Designing an antibody Fv against citrate lyase acyl carrier protein

The target is citrate lyase acyl carrier protein from Bacillota: MEIKKAAVAGTMESSDVYVEIKPASDIAVQIESVVAQQFGEEIERVVRQVLEENGVKGAHVSLNDKGAVECVIRARVETAIRRGEGERDQ

The starting Fv, numbered sequentially along each chain: VH: QVQLVQSGAEVKKPGASVKVSCKASGYTFTSSEIHWVRQAPGQGLEWMGYILFYDGVTSYHQNFKDRVTMTRDTSISTAYMELSRLRSDDTAVYYCARENLRDGAGGIMAIWGQGTTVTVSS VL: DIVMSQSPSSLSASVGDRVTITCKSSQSVYNSLLEEYFLAWYQQKPGKSPKLLIYWASNRASGVPDRFSGSGSGTDFTLTISSLQPEDFATYYCQQYVNGYTFGQGTKLEIK

This is the structural model for those sequences.
Amino acid sequence: MEIKKAAVAGTMESSDVYVEIKPASDIAVQIESVVAQQFGEEIERVVRQVLEENGVKGAHVSLNDKGAVECVIRARVETAIRRGEGERDQ
Amino acid sequence: QVQLVQSGAEVKKPGASVKVSCKASGYTFTSSEIHWVRQAPGQGLEWMGYILFYDGVTSYHQNFKDRVTMTRDTSISTAYMELSRLRSDDTAVYYCARENLRDGAGGIMAIWGQGTTVTVSS
Amino acid sequence: DIVMSQSPSSLSASVGDRVTITCKSSQSVYNSLLEEYFLAWYQQKPGKSPKLLIYWASNRASGVPDRFSGSGSGTDFTLTISSLQPEDFATYYCQQYVNGYTFGQGTKLEIK
């Protein structure tokens, strides 16, 4: 998939993650998390895995994690990817 | 044309639960958030939460998270909101609303259901 | 929660008047990535569902007449109706969606 525009997903609510994505020529991931010291590398790995699984070759992705479990992180990143793709119903 | 059609009015006693449905029609495919918003008589709009229709992942407002459950059934394009341990101040019109993904943000409630009146009285 | 305060709570105006409704947020509703204010306006007529008028503080939704306009920055926003029509009798709500989703308390517009 190609990221065509900036997009956001998720919320700042407890146990959620807020995700920002924008077009870029490379892949870059930035993470702020209430658990960054313990799980920051694992969260980044999950984000990069979701990008790869969706065929995203260029994007800058930022996360603000309020304690989301992995399945929520995956869901919000995928939603951001789909919104950034720009193809949705009218 | 996308439309959201909600289930009919409900009358409940305090302590009961209510489950409101919201069926999408004209819907092709979307990662849309289905939001639930309520409005007590003569009052403003109060956001309760949303469910992402694609994967069923939810986000609830803190005031409701202990009593609300939002679900969906993708095979019939229907979202549900269940509110338990009802009180008289839960009397309201309950709306489902869909965001529009074309703006990249989600949370802009472009399409609204007709509303479901829930009356809680002893 | 980000608190949204609308002013006035109600007003009466005549057909053809220019009407301004204000909305103040307790915190900035700016998103630096999209470079937009995550601020929407809704119209609700009695017995009807809300209808989206404005998003990103100033963008009209599809099918909304051009007499409706939104403006503002920071924490202070306005909805303007440049020439009030009889069908504009309604309650108007602002909403932020930058952090959670909160609505203003509403402004009831009555046509004299």

All structures and binding outcomes here are computer predictions, not measurements.

1. Problem: What do heavy-chain A105G and light-chain N99S do to the starting design? Solution: The modelled interaction gets weaker, and both edits are dropped. Originally, heavy-chain A105 grazes target V8 and R83, while light-chain N99 rests against target M12. Shrinking them may cost packing, but the edited Fv cannot be placed reliably on the target, so the cause is uncertain.

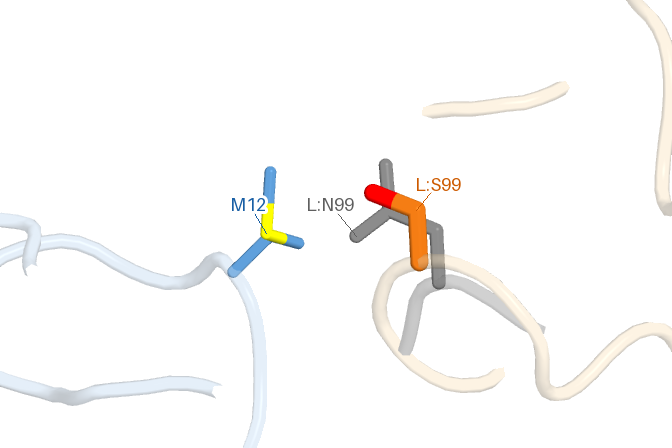
Light-chain N99S near target M12, with the old side chain in gray, the new one in orange and the target in blue. Throughout, dashed lines are the polar contacts of just the one model drawn; only those that persist from model to model count as bonds in the text.

2. Problem: How does heavy-chain G104N affect the starting design? Solution: The predicted effect is positive, and this design becomes the current lead. The CDR-H3 glycine makes a backbone-to-backbone hydrogen bond with target V8. Asparagine keeps it, packs against target K5 and A7, and hydrogen-bonds to the backbone of target A6. Its short amide side chain seems well suited to this accessible stretch of main chain.

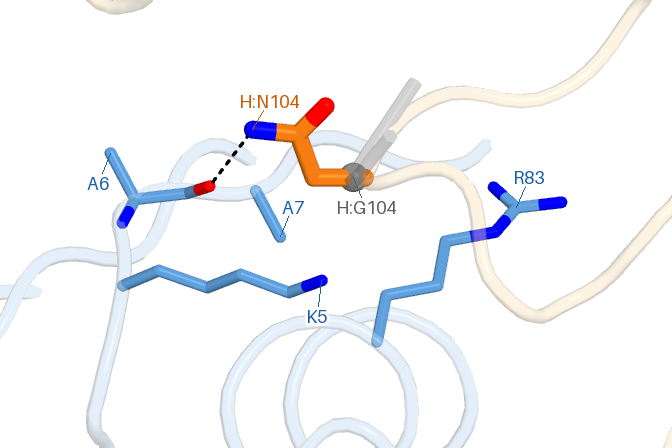
Heavy-chain G104N with target K5, A6, A7 and R83.

3. Problem: What follows from light-chain L33F? Solution: The design is predicted to bind more tightly and takes over as the current lead. In CDR-L1, leucine lies against target A6, E20 and K22. Phenylalanine retains these and also reaches target V8 and I21. Its broad, flat ring probably covers the target's strands more fully, including the hydrocarbon portions of the charged side chains.

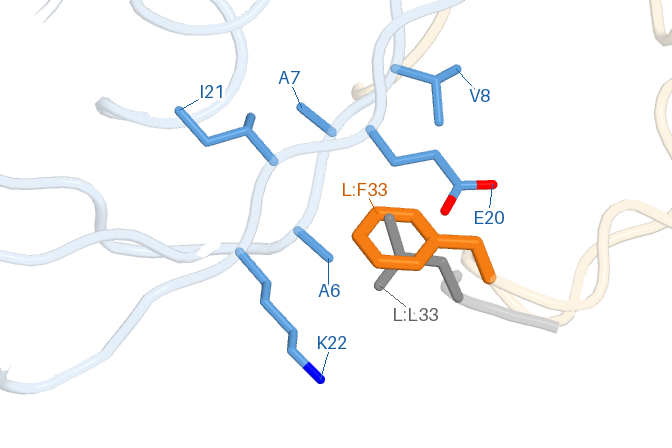
Light-chain L33F with target A6, A7, V8, E20, I21 and K22.

4. Problem: How do heavy-chain N104G and light-chain L34F fare together? Solution: They come out far behind in the prediction, and neither is kept. Glycine loses the hydrogen bonds to target A6 and V8 and only skims A6. Light-chain residue 34 trades target A7 for E20 and K22 as the Fv shifts position, and heavy-chain Y50 loses a hydrogen bond to target R76. This design cannot separate the two edits' effects.

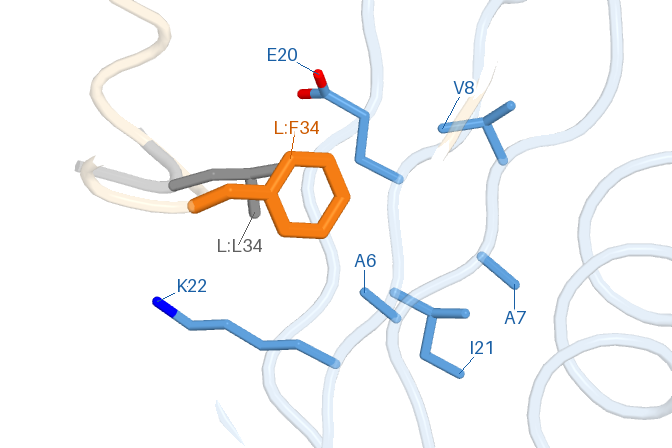
Light-chain L34F with target A6, A7, V8, E20, I21 and K22, the old binder overlaid on the new pose.

5. Problem: What happens with heavy-chain D55Y and L101S? Solution: The modelled interaction gets stronger, and both edits enter the current lead. In CDR-H2, aspartate holds a negative charge near target E78. Tyrosine instead hydrogen-bonds to that glutamate and packs along the target helix at R74, A75 and E78. Heavy-chain residue 101 exchanges a faint contact with target D89 for one with R83. Replacing repulsion with a hydrogen bond and packing is a plausible explanation, though neither edit is tested alone.

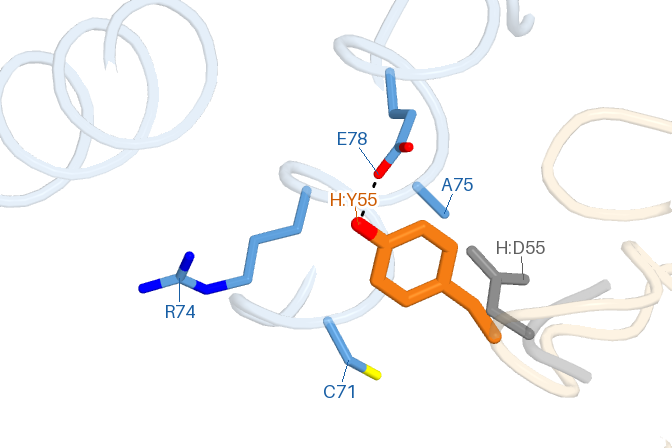
Heavy-chain D55Y with target C71, R74, A75 and E78.

6. Problem: What is the effect of heavy-chain G106E? Solution: Predicted binding is about the same, so the current lead stands. Glycine grazes target R83, whereas glutamate packs against it and forms a salt bridge with target K5. Heavy-chain N104 gains a hydrogen bond to target K5 but loses the one to A6, and heavy-chain R102 loses its bond to target K5. Gains and losses may cancel.

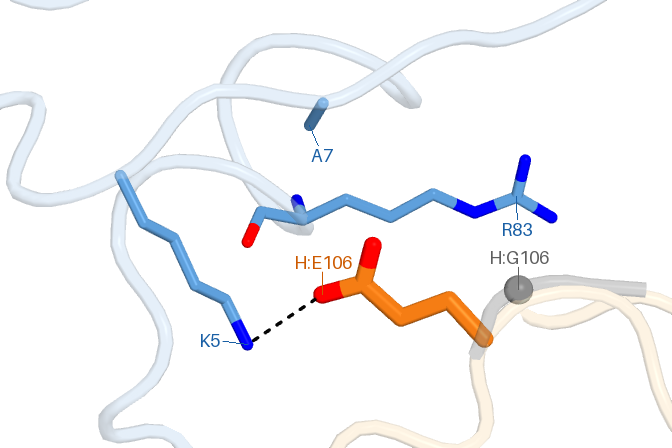
Heavy-chain G106E with target K5, A7 and R83.

7. Problem: How does heavy-chain R102T compare with the current lead? Solution: It comes out level in the prediction and is not adopted. Both residues hydrogen-bond to target K5 through their own backbone. Such a bond needs no particular side chain, which probably explains why a small neutral residue can stand in for a long charged one.

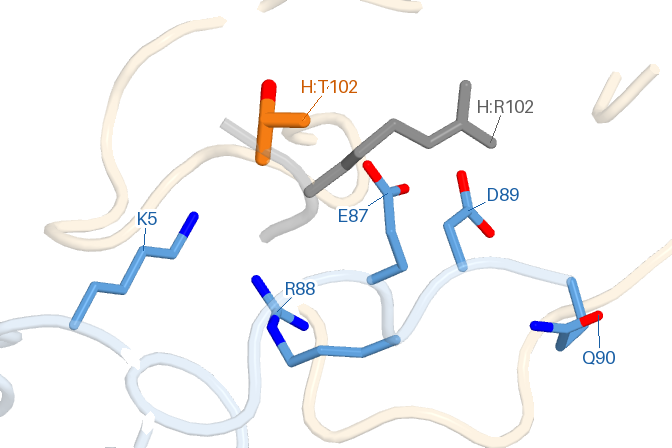
Heavy-chain R102T with target K5, E87, R88, D89 and Q90.

8. Problem: What does light-chain N99Q do? Solution: The predicted effect is neutral, and asparagine stays. In the current lead, this CDR-L3 residue only brushes target E13. The longer glutamine finds no lasting partner, so little appears to be gained or lost.

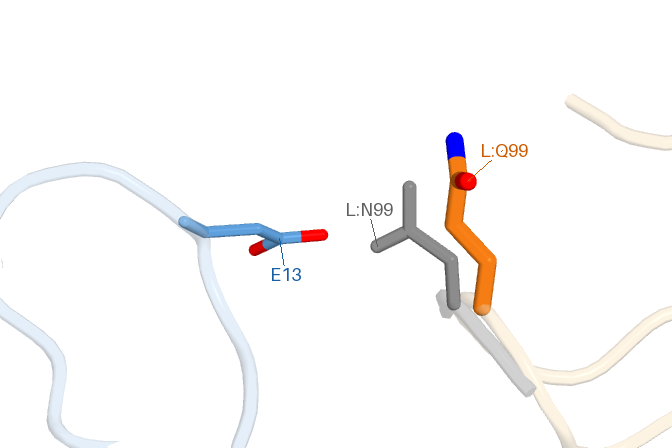
Light-chain N99Q beside target E13.

9. Problem: What happens when heavy-chain E99Q removes a charge? Solution: The modelled interaction is essentially unchanged, and the edit is set aside. The salt bridge to target R83 becomes a hydrogen bond, and heavy-chain E33 also loses its bridge to that arginine. New contacts, including a hydrogen bond from heavy-chain T30 to target E78, may compensate.

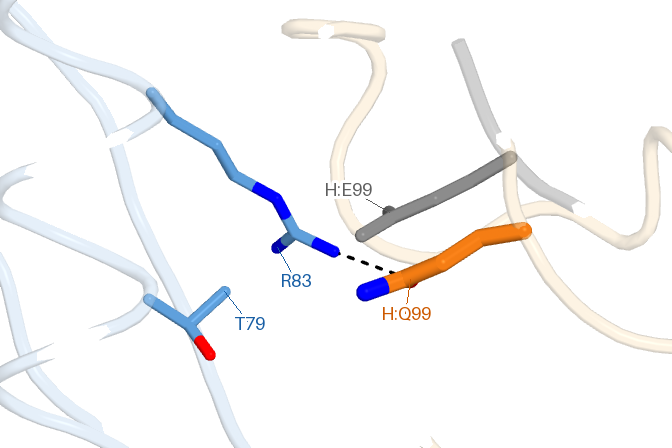
Heavy-chain E99Q with target T79 and R83.

10. Problem: What if heavy-chain E99D shortens that side chain instead? Solution: The design is predicted to bind about as tightly as the current lead, which keeps glutamate. Aspartate still forms the salt bridge with target R83, perhaps because the long, flexible arginine can meet either acid.

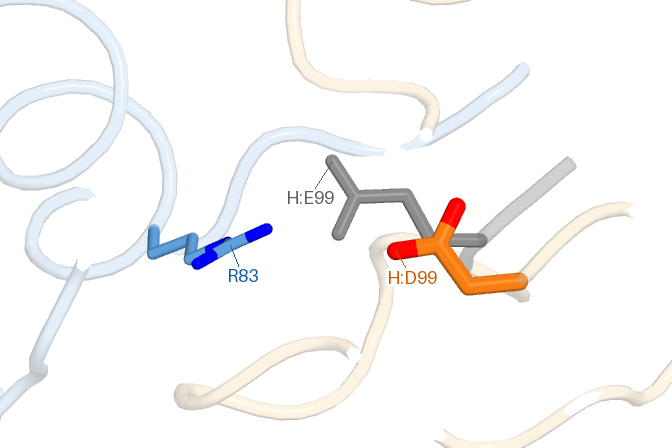
Heavy-chain E99D beside target R83.

11. Problem: How does the pairing of heavy-chain R98Q and light-chain N99K fare? Solution: The prediction is roughly a tie, and neither edit is carried forward. Glutamine gives up a marginal contact with target Q90. Lysine, like asparagine, merely grazes target E13 and forms no salt bridge despite its opposite charge. Hydrogen bonds to target K5 and A6 disappear elsewhere, so the contacts do not fully explain the tie.

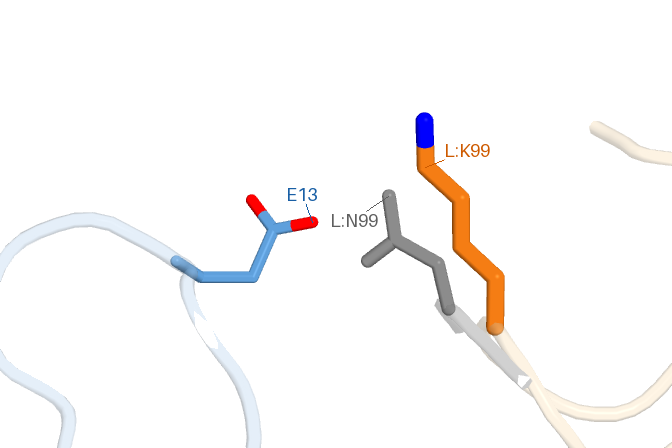
Light-chain N99K beside target E13.

12. Problem: What does light-chain L34F do on its own? Solution: The design is predicted to bind far more weakly, so leucine stays. Both side chains sit against target A6, A7 and V8, leaving the drop unexplained by contacts. A rigid ring may fit poorly where leucine fits well. The result suggests that this edit also contributes to the loss in design 4.

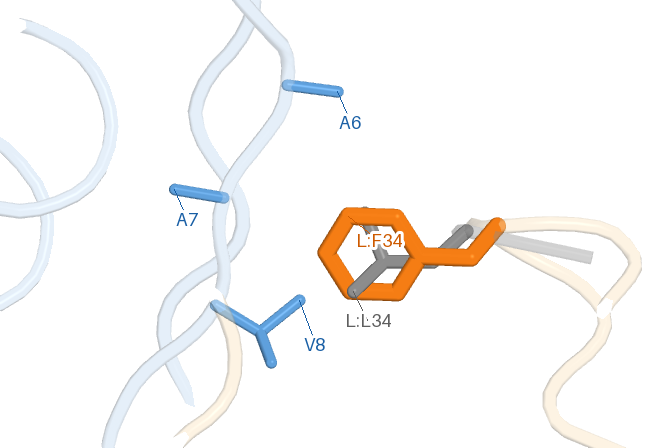
Light-chain L34F with target A6, A7 and V8.

13. Problem: What is the effect of a larger ring, light-chain F38W? Solution: The predicted effect is negative, and the current lead is retained. Tryptophan packs against target V8 just as phenylalanine does, with no additional partner. The contacts show no clear cause, though the extra bulk may be hard to accommodate.

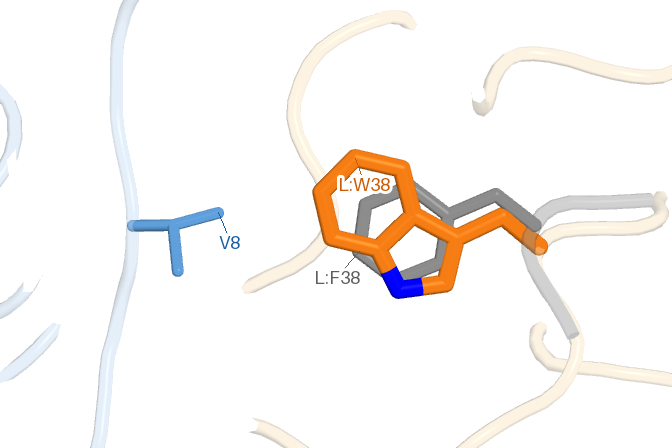
Light-chain F38W beside target V8.

14. Problem: How does the current lead respond to light-chain F33L? Solution: The modelled interaction gets weaker, and phenylalanine is kept. Leucine still meets target A6, E20 and K22 but no longer reaches V8 or I21, and neighbouring light-chain L34 loses target A7. This mirrors design 3 and supports the idea that the ring's wider coverage matters.

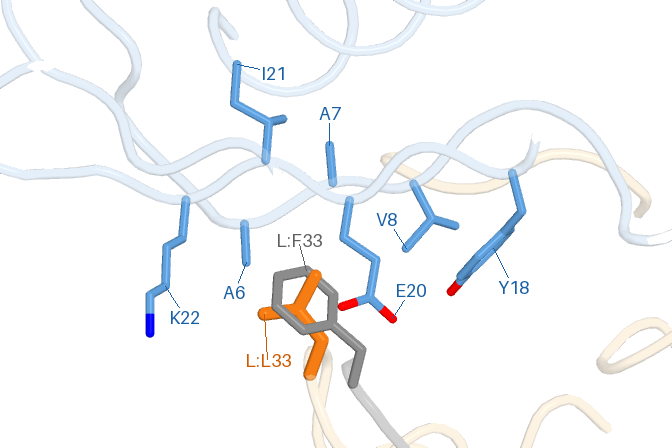
Light-chain F33L with target A6, A7, V8, Y18, E20, I21 and K22.

15. Problem: What comes of heavy-chain L52Y with light-chain L34I? Solution: The pair comes out behind in the prediction and is discarded. Heavy-chain L52 lightly touches target A75, R76 and T79, while tyrosine packs against target A75 and hydrogen-bonds to E78. Isoleucine keeps the light-chain contacts with target A6, A7 and V8. These contacts do not account for the loss, which could reflect tyrosine's size, isoleucine's different branching, or both.

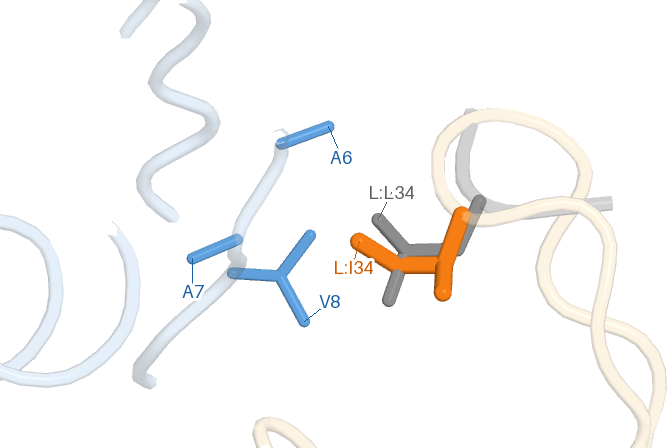
Light-chain L34I with target A6, A7 and V8.

16. Problem: What is the effect of a smaller side chain, light-chain F38V? Solution: The Fv is predicted to bind more weakly, and the edit is dropped. Phenylalanine rests on target V8, but valine makes no consistent contact with the target. It is hydrophobic too, yet apparently too short to span the gap.

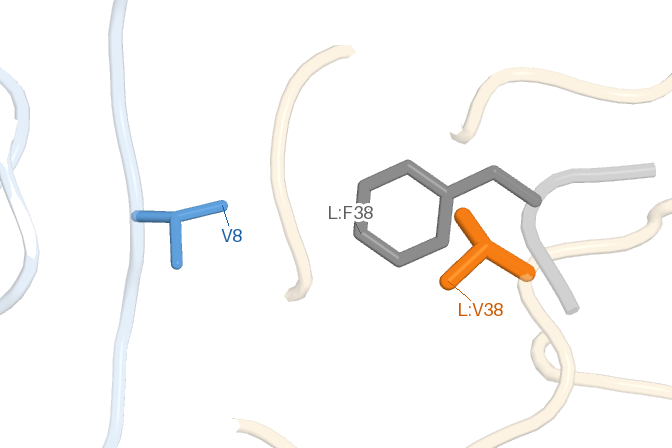
Light-chain F38V beside target V8.

17. Problem: How does heavy-chain R98L fare? Solution: The predicted effect is negative, so arginine stays. It only brushes target Q90, and leucine has no stable target contact. Glutamine loses the same contact in design 11 without a net penalty, so that loss is a poor explanation. A polar residue may better support the base of CDR-H3.

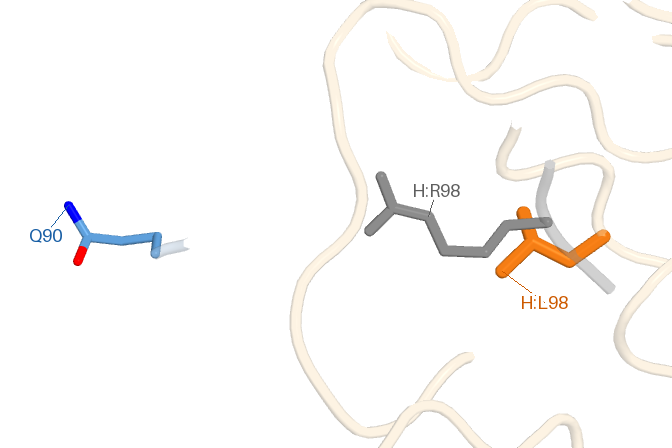
Heavy-chain R98L beside target Q90.

18. Problem: What do heavy-chain Y55N and N104G do together? Solution: The modelled interaction gets much weaker, and the current lead stands. Heavy-chain N55 only skims target A75 and E78, lacking tyrosine's packing and hydrogen bond. Heavy-chain G104 makes a backbone hydrogen bond with target V8 but gives up the packing on target K5 and the bond to A6. Loosening two separate patches may explain the large drop, though each edit's share is unknown.

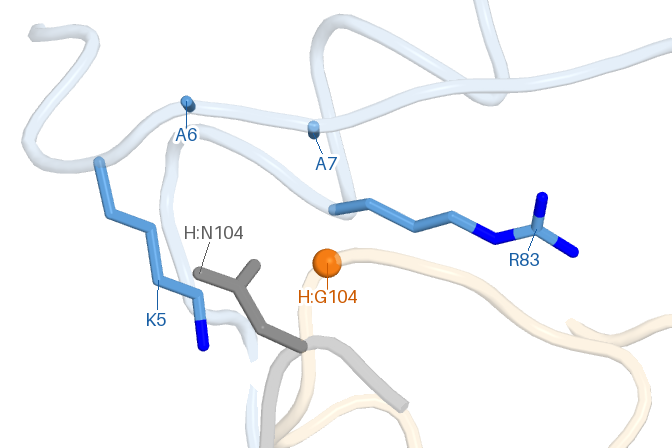
Heavy-chain N104G with target K5, A6, A7 and R83.

The best overall is design 5, which carries heavy-chain D55Y, L101S and G104N and light-chain L33F. It comes out far ahead of the start in the prediction, with moderate confidence in its modelled interface.

Its sequence: VH: QVQLVQSGAEVKKPGASVKVSCKASGYTFTSSEIHWVRQAPGQGLEWMGYILFYYGVTSYHQNFKDRVTMTRDTSISTAYMELSRLRSDDTAVYYCARENSRDNAGGIMAIWGQGTTVTVSS VL: DIVMSQSPSSLSASVGDRVTITCKSSQSVYNSFLEEYFLAWYQQKPGKSPKLLIYWASNRASGVPDRFSGSGSGTDFTLTISSLQPEDFATYYCQQYVNGYTFGQGTKLEIK

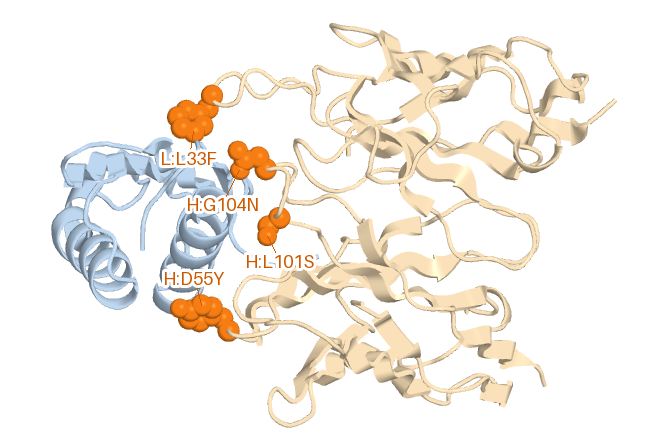
The whole final complex, with the target in pale blue, the binder in pale orange and the side chains that differ from the start as orange spheres.

The predictions favor a binder that holds two target surfaces. On the strands and adjoining loop, they favor an aromatic ring at light-chain 33 spanning target A6, V8 and E20 to K22, leucine at light-chain 34 against target A6 to V8, and phenylalanine at light-chain 38 against target V8. Asparagine at heavy-chain 104 supplies an amide for the backbone of target A6. Light-chain N31, never edited, hydrogen-bonds to target Y18.

On the helix, the favored design has tyrosine at heavy-chain 55 in place of an acid beside target E78, although this gain is seen only alongside heavy-chain L101S. Heavy-chain 99 offers target R83 a polar partner, with glutamate, aspartate and glutamine faring alike. The unedited heavy-chain E33 pairs with target R76 and R83, heavy-chain Y50 bonds to target R76, and heavy-chain V57 covers target C71 and V72.

The predictions argue against phenylalanine at light-chain 34 in particular, and also against leucine at light-chain 33, tryptophan or valine at light-chain 38, glycine at heavy-chain 104 and leucine at heavy-chain 98. An extra salt bridge to target K5 brings no net gain, so they appear to favor well-fitted side chains and retained hydrogen bonds over added charge.